The site on this VCBS repeat-containing protein from Rotaria posed a mixed chemical problem. Its strands presented greasy side chains to be covered, while nearby loops rich in glycine and serine offered mostly backbone, which needs hydrogen-bond partners when buried. All structures and binding effects described here were predicted by computation, and none was measured.

Target sequence: MSLAPGGGSSLRCVVIGDLNSDTNLDIVLANYGTNNLGVLFGYGNGSFENQMMLSTGMNSHPISIAVGDFNGDREVDIAVANHGTKHVDMMLGNGQGKFAIQTSYEISFDTPPLVMASSDFNNDARSEIAVAYDGRDHVDIFVAYNHGSFETQTRYSVGSSPLSVSIGDVNNDTRLDIVVANSDSNDVSILLGYGDGSFENQKRYSVGSWPQSVSIGDVNNDTRLDIVVANWYSDDVSILLGYGNGSFENQTRYSVGSWP

Starting binder, an 85-residue minibinder: MKKPKFRMVQVKPDIYLVSFFEAEIRFVIIDFKNDVAILITDDAEVFTIPYEDLEEELKKYGLKEAAEELIELAEELKEEYEKNQ

The two are predicted to dock like this:
């Protein structure tokens, strides 16, 4: 009668970008319960082609998506963190909207990956991957070599139970930095990048209760990047105003549920 | 203690991604350039409506209070976007 409505897609992640080089907004969905990605190619006017499904494997439970050029061919690829199978899988794009799994880029873990972010941390024009794990207190950085695999892993301590990872240049040195929301320790970790894919050890700043997400932006128009944290249990937002050098004021809390 | 009703992140100057917690509508993409909202359900159904209809549509999904707060913020952001065009 009624379709059990994709009964258990249980959508966990959405990524927006240009996946087929047509400059139109496209959408990638992580369908946790149905073990696939949904890809929607936009027409450029807010409407989309029928959803294309990409299998992530039996019981994979995809939970996080990152897009970027991971193999250096300048075409957008898709990385997916699979909570159920404890893998990150790579779906290499051909620049025209076709994607194929490349097993040489697979990363296997002993602990389920929970959140993933990507950017070019070492200025080699390839995206690297930062991964945090369910119930742990570290972030791993995976760097690719020219031979089609993520061969180097470096582990950095953060707070307890990281749920969100954001990337930006918080000290205006043109080197990307990592900011992590630690849900069980009620703080954020700041890892300043050296520009070669390595990072300083964390500096921690208190926020509200159970921070679920973190973002980086200039919220007071002073040209210095600030940190915005959504706190689930305290139902408020923490703002940490940046000094421009990678350090921040202690939080100010706002009871505005709409601030990212 | 109150739970956050939604989170909003700017993706591009004209694009905002809104996330709802434990709701049938899990994500909304607000596209100010095309004046539309793209709604994405927990079951990965995707549909697009005119931006002006967003508040009413979210109320149909039981998100009355969140919809009112979201639209208040979105109107401010839309004015800022249009000022910079």
């Amino acid at each position: 009668m009624s379709l059990a409505p994709g009964g258990g897609s249980s959508l966990r992640c959405v990524v927006i970008g240009d996946l087929n080089s047509d400059t139109n907004l496209d959408i990638v969905l992580a369908n946790y319960g149905t073990n696939n990605l949904g890809v929607l190619f936009g027409y450029g006017n807010g409407s989309f082609e029928n959803q294309m499904m990409l299998s992530t494997g039996m019981n994979s439970h995809p939970i996080s998506i990152a897009v970027g050029d991971f193999n250096g061919d300048r075409e957008v690829d898709i990385a997916v963190a699979n909570h159920g199978t404890k893998h990150v899988d790579m779906m290499l794009g051909n620049g025209q909207g076709k994607f194929a799994i490349q097993t040489s880029y697979e990363i296997s873990f002993d602990t389920p990956p929970l959140v993933m972010a990507s950017s070019d941390f070492n200025n080699d024009a390839r995206s690297e991957i930062a991964v945090a794990y369910d119930g742990r207190d570290h972030v791993d950085i995976f760097v690719a070599y020219n031979h089609g695999s993520f061969e180097t892993q470096t582990r950095y301590s953060v707070g307890s139970s990281p749920l969100s990872v954001s990337i930006g240049d918080v000290n205006n040195d043109t080197r990307l930095d990592i900011v992590v929301a630690n849900s069980d320790s009620n703080d954020v970790s700041i890892l300043l990048g050296y520009g070669d894919g390595s990072f300083e050890n964390q500096k921690r700043y208190s926020v509200g209760s159970w921070p679920q997400s973190v973002s980086i932006g200039d919220v007071n128009n002073d040209t210095r990047l600030d940190i915005v944290v959504a706190n689930w249990y305290s139902d408020d937002v923490s703002i940490l105003l940046g000094y421009g050098n990678g350090s921040f004021e202690n939080q100010t809390r706002y009871s505005v549920g709409s601030w990212p | 203690m109150k739970k956050p009703k939604f989170r909003m992140v700017q993706v591009k100057p004209d694009i905002y991604l809104v996330s709802f917690f434990e709701a049938e509508i899990r994500f909304v993409i607000i596209d100010f350039k095309n004046d539309v909202a793209i709604l994405i359900t927990d079951d990965a159904e995707v549909f697009t409506i005119p931006y002006e209809d967003l508040e009413e549509e979210l109320k149909k999904y039981g998100l009355k209070e969140a919809a009112e707060e979201l639209i208040e913020l979105a109107e401010e952001l839309k004015e800022e976007y249009e000022k910079n065009q």

Binder strands initially laid L17, F27, I29 and I40 across target L11, V14, I16, I27 and L29, while binder loop residue D42 paired its backbone with target S10 and L11. Each round edited the best design so far, called the reference.

Round 1 introduced P4F, R7E and A44I, and predicted binding was much weaker. Binder position 44, on strand 5, kept its backbone hydrogen bond to target Q51 and now also touched N31, but the pose shifted and binder D42 lost its backbone pairing. Isoleucine may have been too bulky there. The new E7 hydrogen-bonded to target S213, and position 4 remained without steady contact.

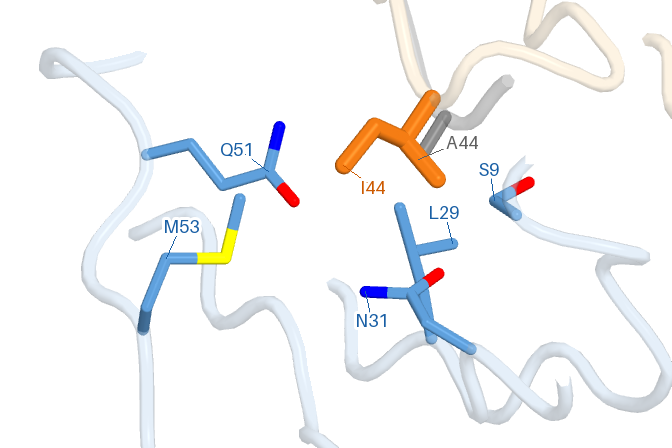
A44I near target L29, N31 and Q51, with the old side chain gray, the new one orange and target residues blue. Only one of the repeated predictions is pictured each time, with dashes for its possible hydrogen bonds; a bond that most other predictions lack is treated as absent in the text.

With R7K and I40T, round 2 ranked worse. Binder I40, on strand 4, had rested against target L11, V14 and L29, which the smaller, polar threonine scarcely reached. Lysine at position 7 likewise only grazed target S213, so either loss could have mattered.

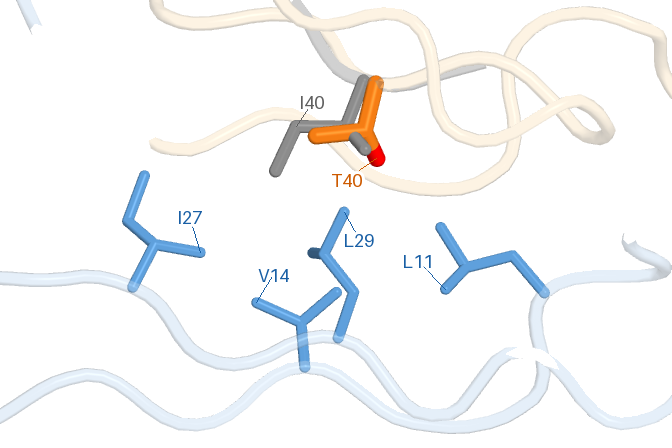
I40T beside target L11, V14, I27 and L29.

The round 3 pair, F21D and A44G, was predicted to be neutral. Glycine kept the bond to target Q51, which needs no side chain. In a binder loop, aspartate at 21 retained phenylalanine's contact with target W232 but not with Q212. The pose moved and binder D42 lost its bond to target S10, perhaps offset by binder K5 meeting target D235. The starting design remained the reference.

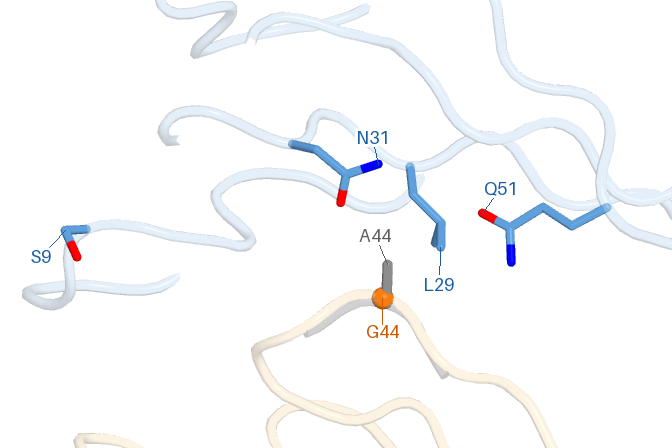
A44G near target S9, L29, N31 and Q51.

Round 4 combined P4L, F6I and A44Y and gave a poorer predicted binder. Tyrosine reached much further than alanine, touching target S10, L11, N31 and T34 and hydrogen-bonding to the backbone of Y32 and G33. Yet the pose shifted and binder D42 again lost its pairing, which the added contacts apparently could not repay. Positions 4 and 6 had no lasting target contact before or after.

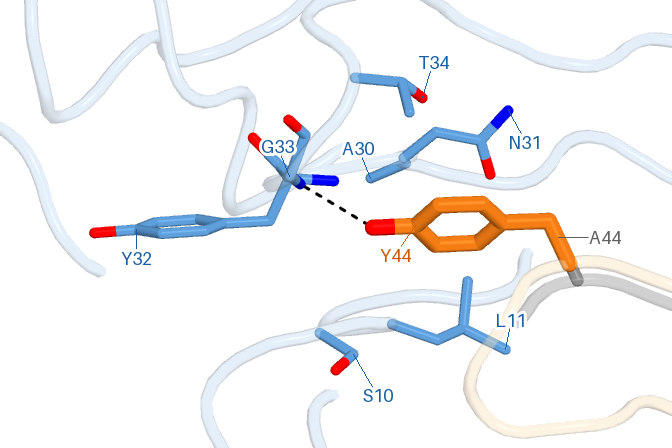
A44Y among target S10, L11, N31, Y32, G33 and T34.

L17F and A44F, in round 5, ranked far worse. On binder strand 2, F17 added target V14 to leucine's contact with I16, while F44 lay where tyrosine had. Binder I15 came off target L25, and binder D42 lost its bond to target S10, suggesting that one or both rings disturbed the fit.

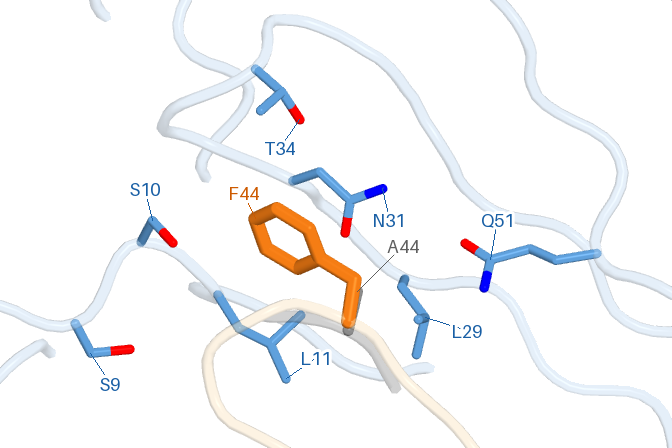
A44F beside target S10, L11, N31 and T34.

Round 6 brought F6S, D43M and A44D, which together were predicted to be strongly deleterious. Methionine lost the contact that binder D43 had made with target G6, and position 6 stayed clear of the target. Aspartate at 44 met target N31, the pose shifted, and binder D42 lost its pairing. A polar replacement for alanine thus showed the same pattern as the greasy ones.

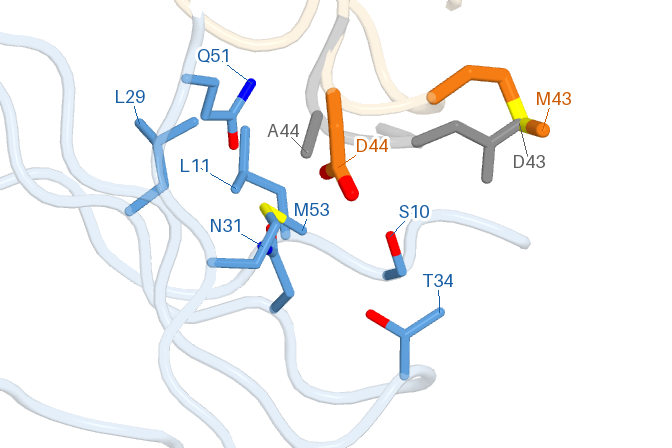
A44D and D43M near target S10, L11, N31 and Q51.

After F6A and L70P in round 7, predicted binding was stronger, and this design became the reference. Neither binder position, on strand 1 and helix 2 respectively, steadily touched the target before or after. Elsewhere, binder L17 gained target V14 and binder E69 reached target G257, while binder I40 lost V14. Proline can bend a helix, but the contacts did not explain the improvement.

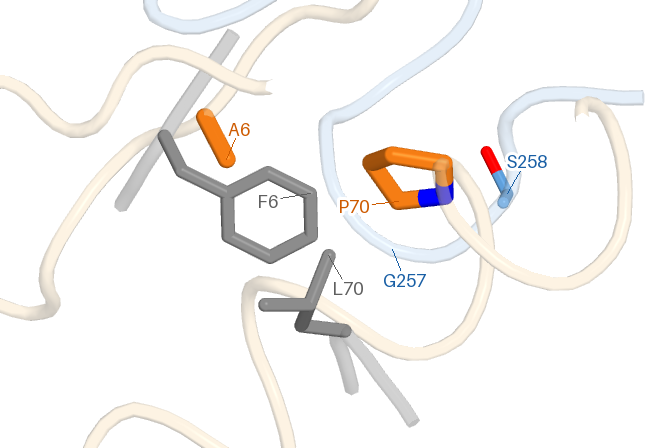
F6A and L70P, shown with target G257 and S258.

Round 8, with I38V and I40K, ranked far worse, and no reliable pose emerged. These strand 4 isoleucines of the binder had covered target F48 and the L11/L29 patch, respectively. Placing a charge against leucines was the likelier problem, although the shortening at 38 was not tested alone.

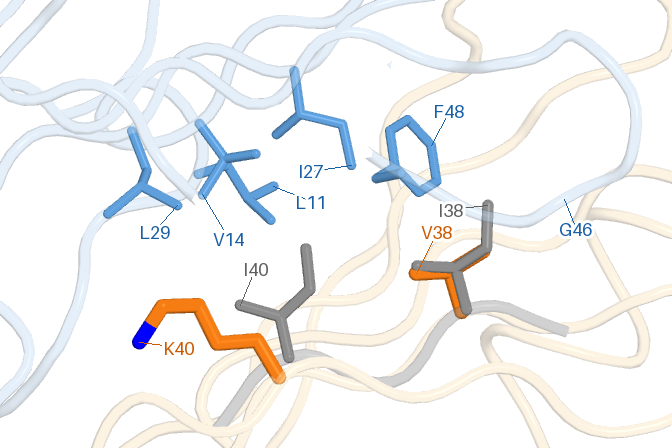
I40K and I38V near target L11, L29 and F48.

The round 9 design, carrying I15V and I40S, was expected to be a much weaker binder. Valine preserved the contact with target L25, but serine hardly met target L11 and L29, and binder L17 slipped off target V14. As with threonine, a small polar group probably left this greasy patch poorly covered.

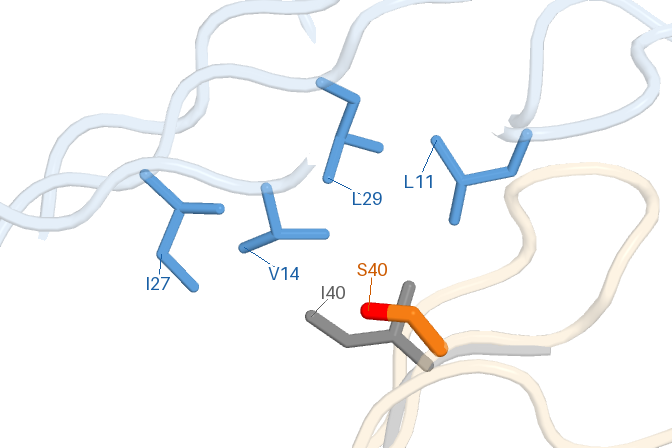
I40S facing target L11, V14, I27 and L29.

E22M and E45D left predicted binding essentially unchanged in round 10 and were not kept. Methionine in a binder loop found target W232, where glutamate had made no steady contact. The shorter aspartate on strand 5 let go of target P5, which binder A44 picked up. These looked like minor exchanges.

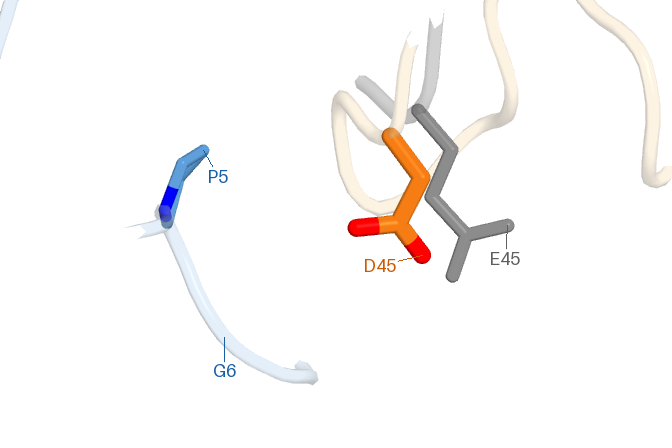
E45D near target P5 and G6.

Round 11 tried L17M, D43N and A44V, and the result was a far poorer predicted binder. Methionine kept leucine's contact with target V14, but asparagine lost aspartate's hydrogen bond with target S9. Valine at 44 pressed on target L29 and N31, and binder D42 lost its pairing with target S10 and L11. Even modest growth at 44 may have crowded the site.

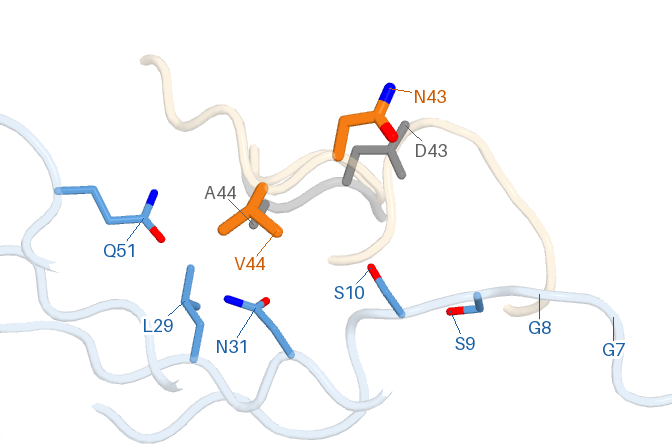
A44V and D43N near target S9, S10, L29 and N31.

With I15Q, F21I and I29M in round 12, predicted binding was much weaker. Polar glutamine gave up target L25, and methionine on binder strand 3 held target I16 but lost I27. Isoleucine at 21 kept both of phenylalanine's partners, target Q212 and W232, so thinner hydrophobic coverage at 15 and 29 seemed the more plausible cause.

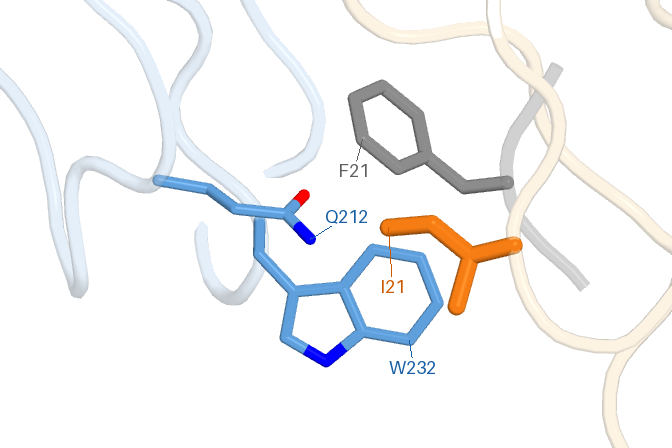
F21I beside target Q212 and W232.

Round 13 made R7N, F21H and E69W, ranked better, and supplied the new reference. On binder helix 2, glutamate had touched only target G257, whereas tryptophan spread across target A230, V237, V256 and W259, a nonpolar surface suited to a broad ring. Arginine at 7 had merely brushed target S213; the compact amide of asparagine hydrogen-bonded to target Q212, S213 and W232. Histidine at 21 stayed on W232. The gain could not be assigned to any single edit.

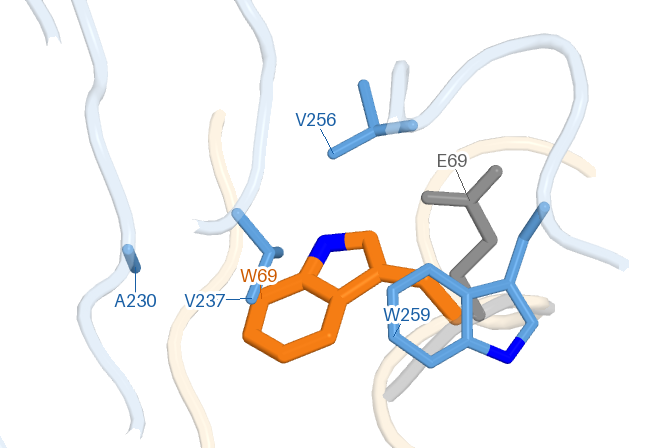
E69W with target A230, V237, V256 and W259, the old binder laid onto the new pose.

R26E and W69F, in round 14, were predicted to be deleterious. On binder strand 3, glutamate removed a like-charge approach to target R12, but also lost arginine's hydrogen bond to the target L11 backbone. The smaller ring at 69 retained only target W259, and binder N7 lost its bonds to target Q212 and W232.

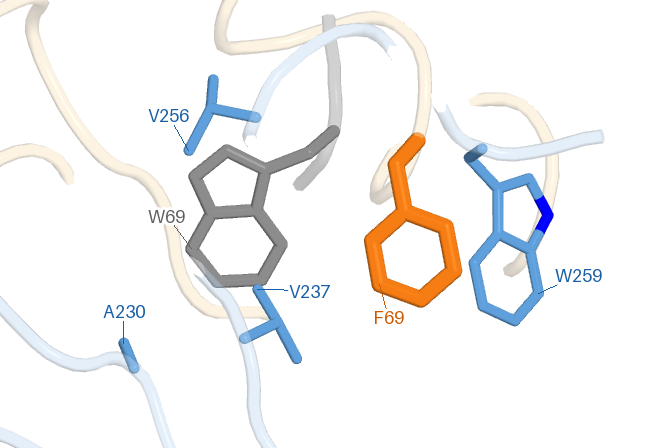
W69F beside target A230, V237, V256 and W259.

Round 15 joined D43N, W69I and E80L, giving a design expected to be a weaker binder. Asparagine kept aspartate's bond to the target G8 backbone but left G7, and leucine on helix 2 made only glancing contact with target N221, glutamate's former partner. Isoleucine at 69 lost the whole tryptophan patch, and binder N7 again shed hydrogen bonds, suggesting that the large ring helped hold this region in place.

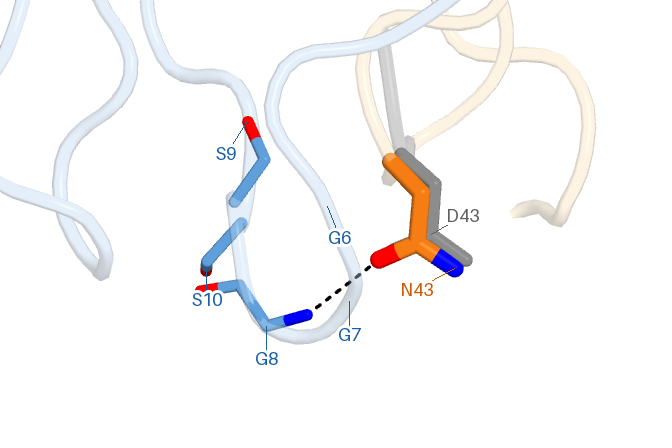
D43N along the target loop from G6 to S10.

In round 16, R26E, I29M and D42A ranked worse. Methionine kept both target I16 and I27 this time, while glutamate again lacked arginine's bond to target L11. Alanine at 42 still paired with the L11 backbone, but lost aspartate's side-chain bond to it and traded target S10 for S9. The polar links to this loop may have mattered more than relieving charge repulsion.

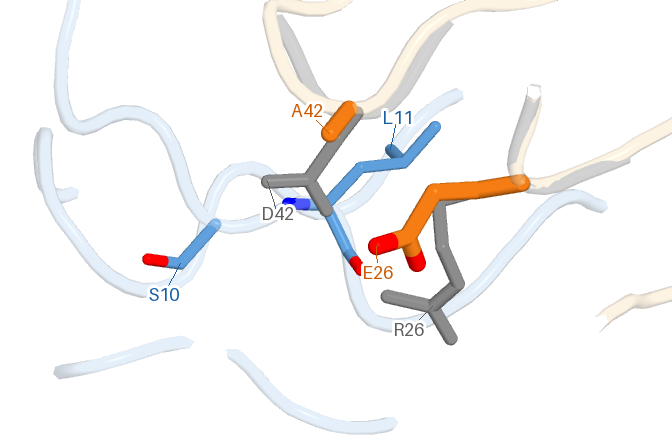
D42A and R26E beside target S10 and L11.

The best design overall came from round 13. It carried F6A, R7N, F21H, E69W and L70P and was a better predicted binder than the start, with a confidently modelled interface.

Final binder: MKKPKANMVQVKPDIYLVSFHEAEIRFVIIDFKNDVAILITDDAEVFTIPYEDLEEELKKYGLKEAAEWPIELAEELKEEYEKNQ

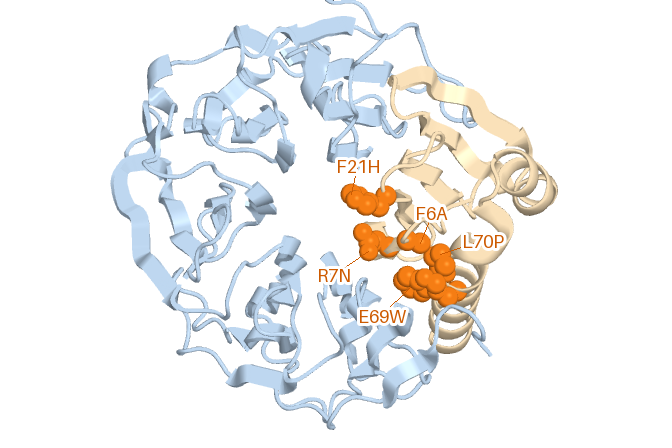
The final complex, with the target pale blue, the binder pale orange and side chains that differ from the start as orange spheres.

Because edits always came in groups, the lessons for single positions remained inferences. The predictions favored hydrophobic side chains at binder 15, 17, 27, 29, 38 and 40 over the target's greasy strands and F48, with isoleucine at 40. They favored tryptophan at binder 69 against target A230, V237, V256 and W259, together with asparagine at 7 bonding to target Q212, S213 and W232. Binder R26 and D42 suited the target backbone around S10 and L11, while position 21 tolerated polar residues. What the predictions argued against was anything larger than alanine at binder 44, polar or charged residues at 40, and smaller side chains in place of W69.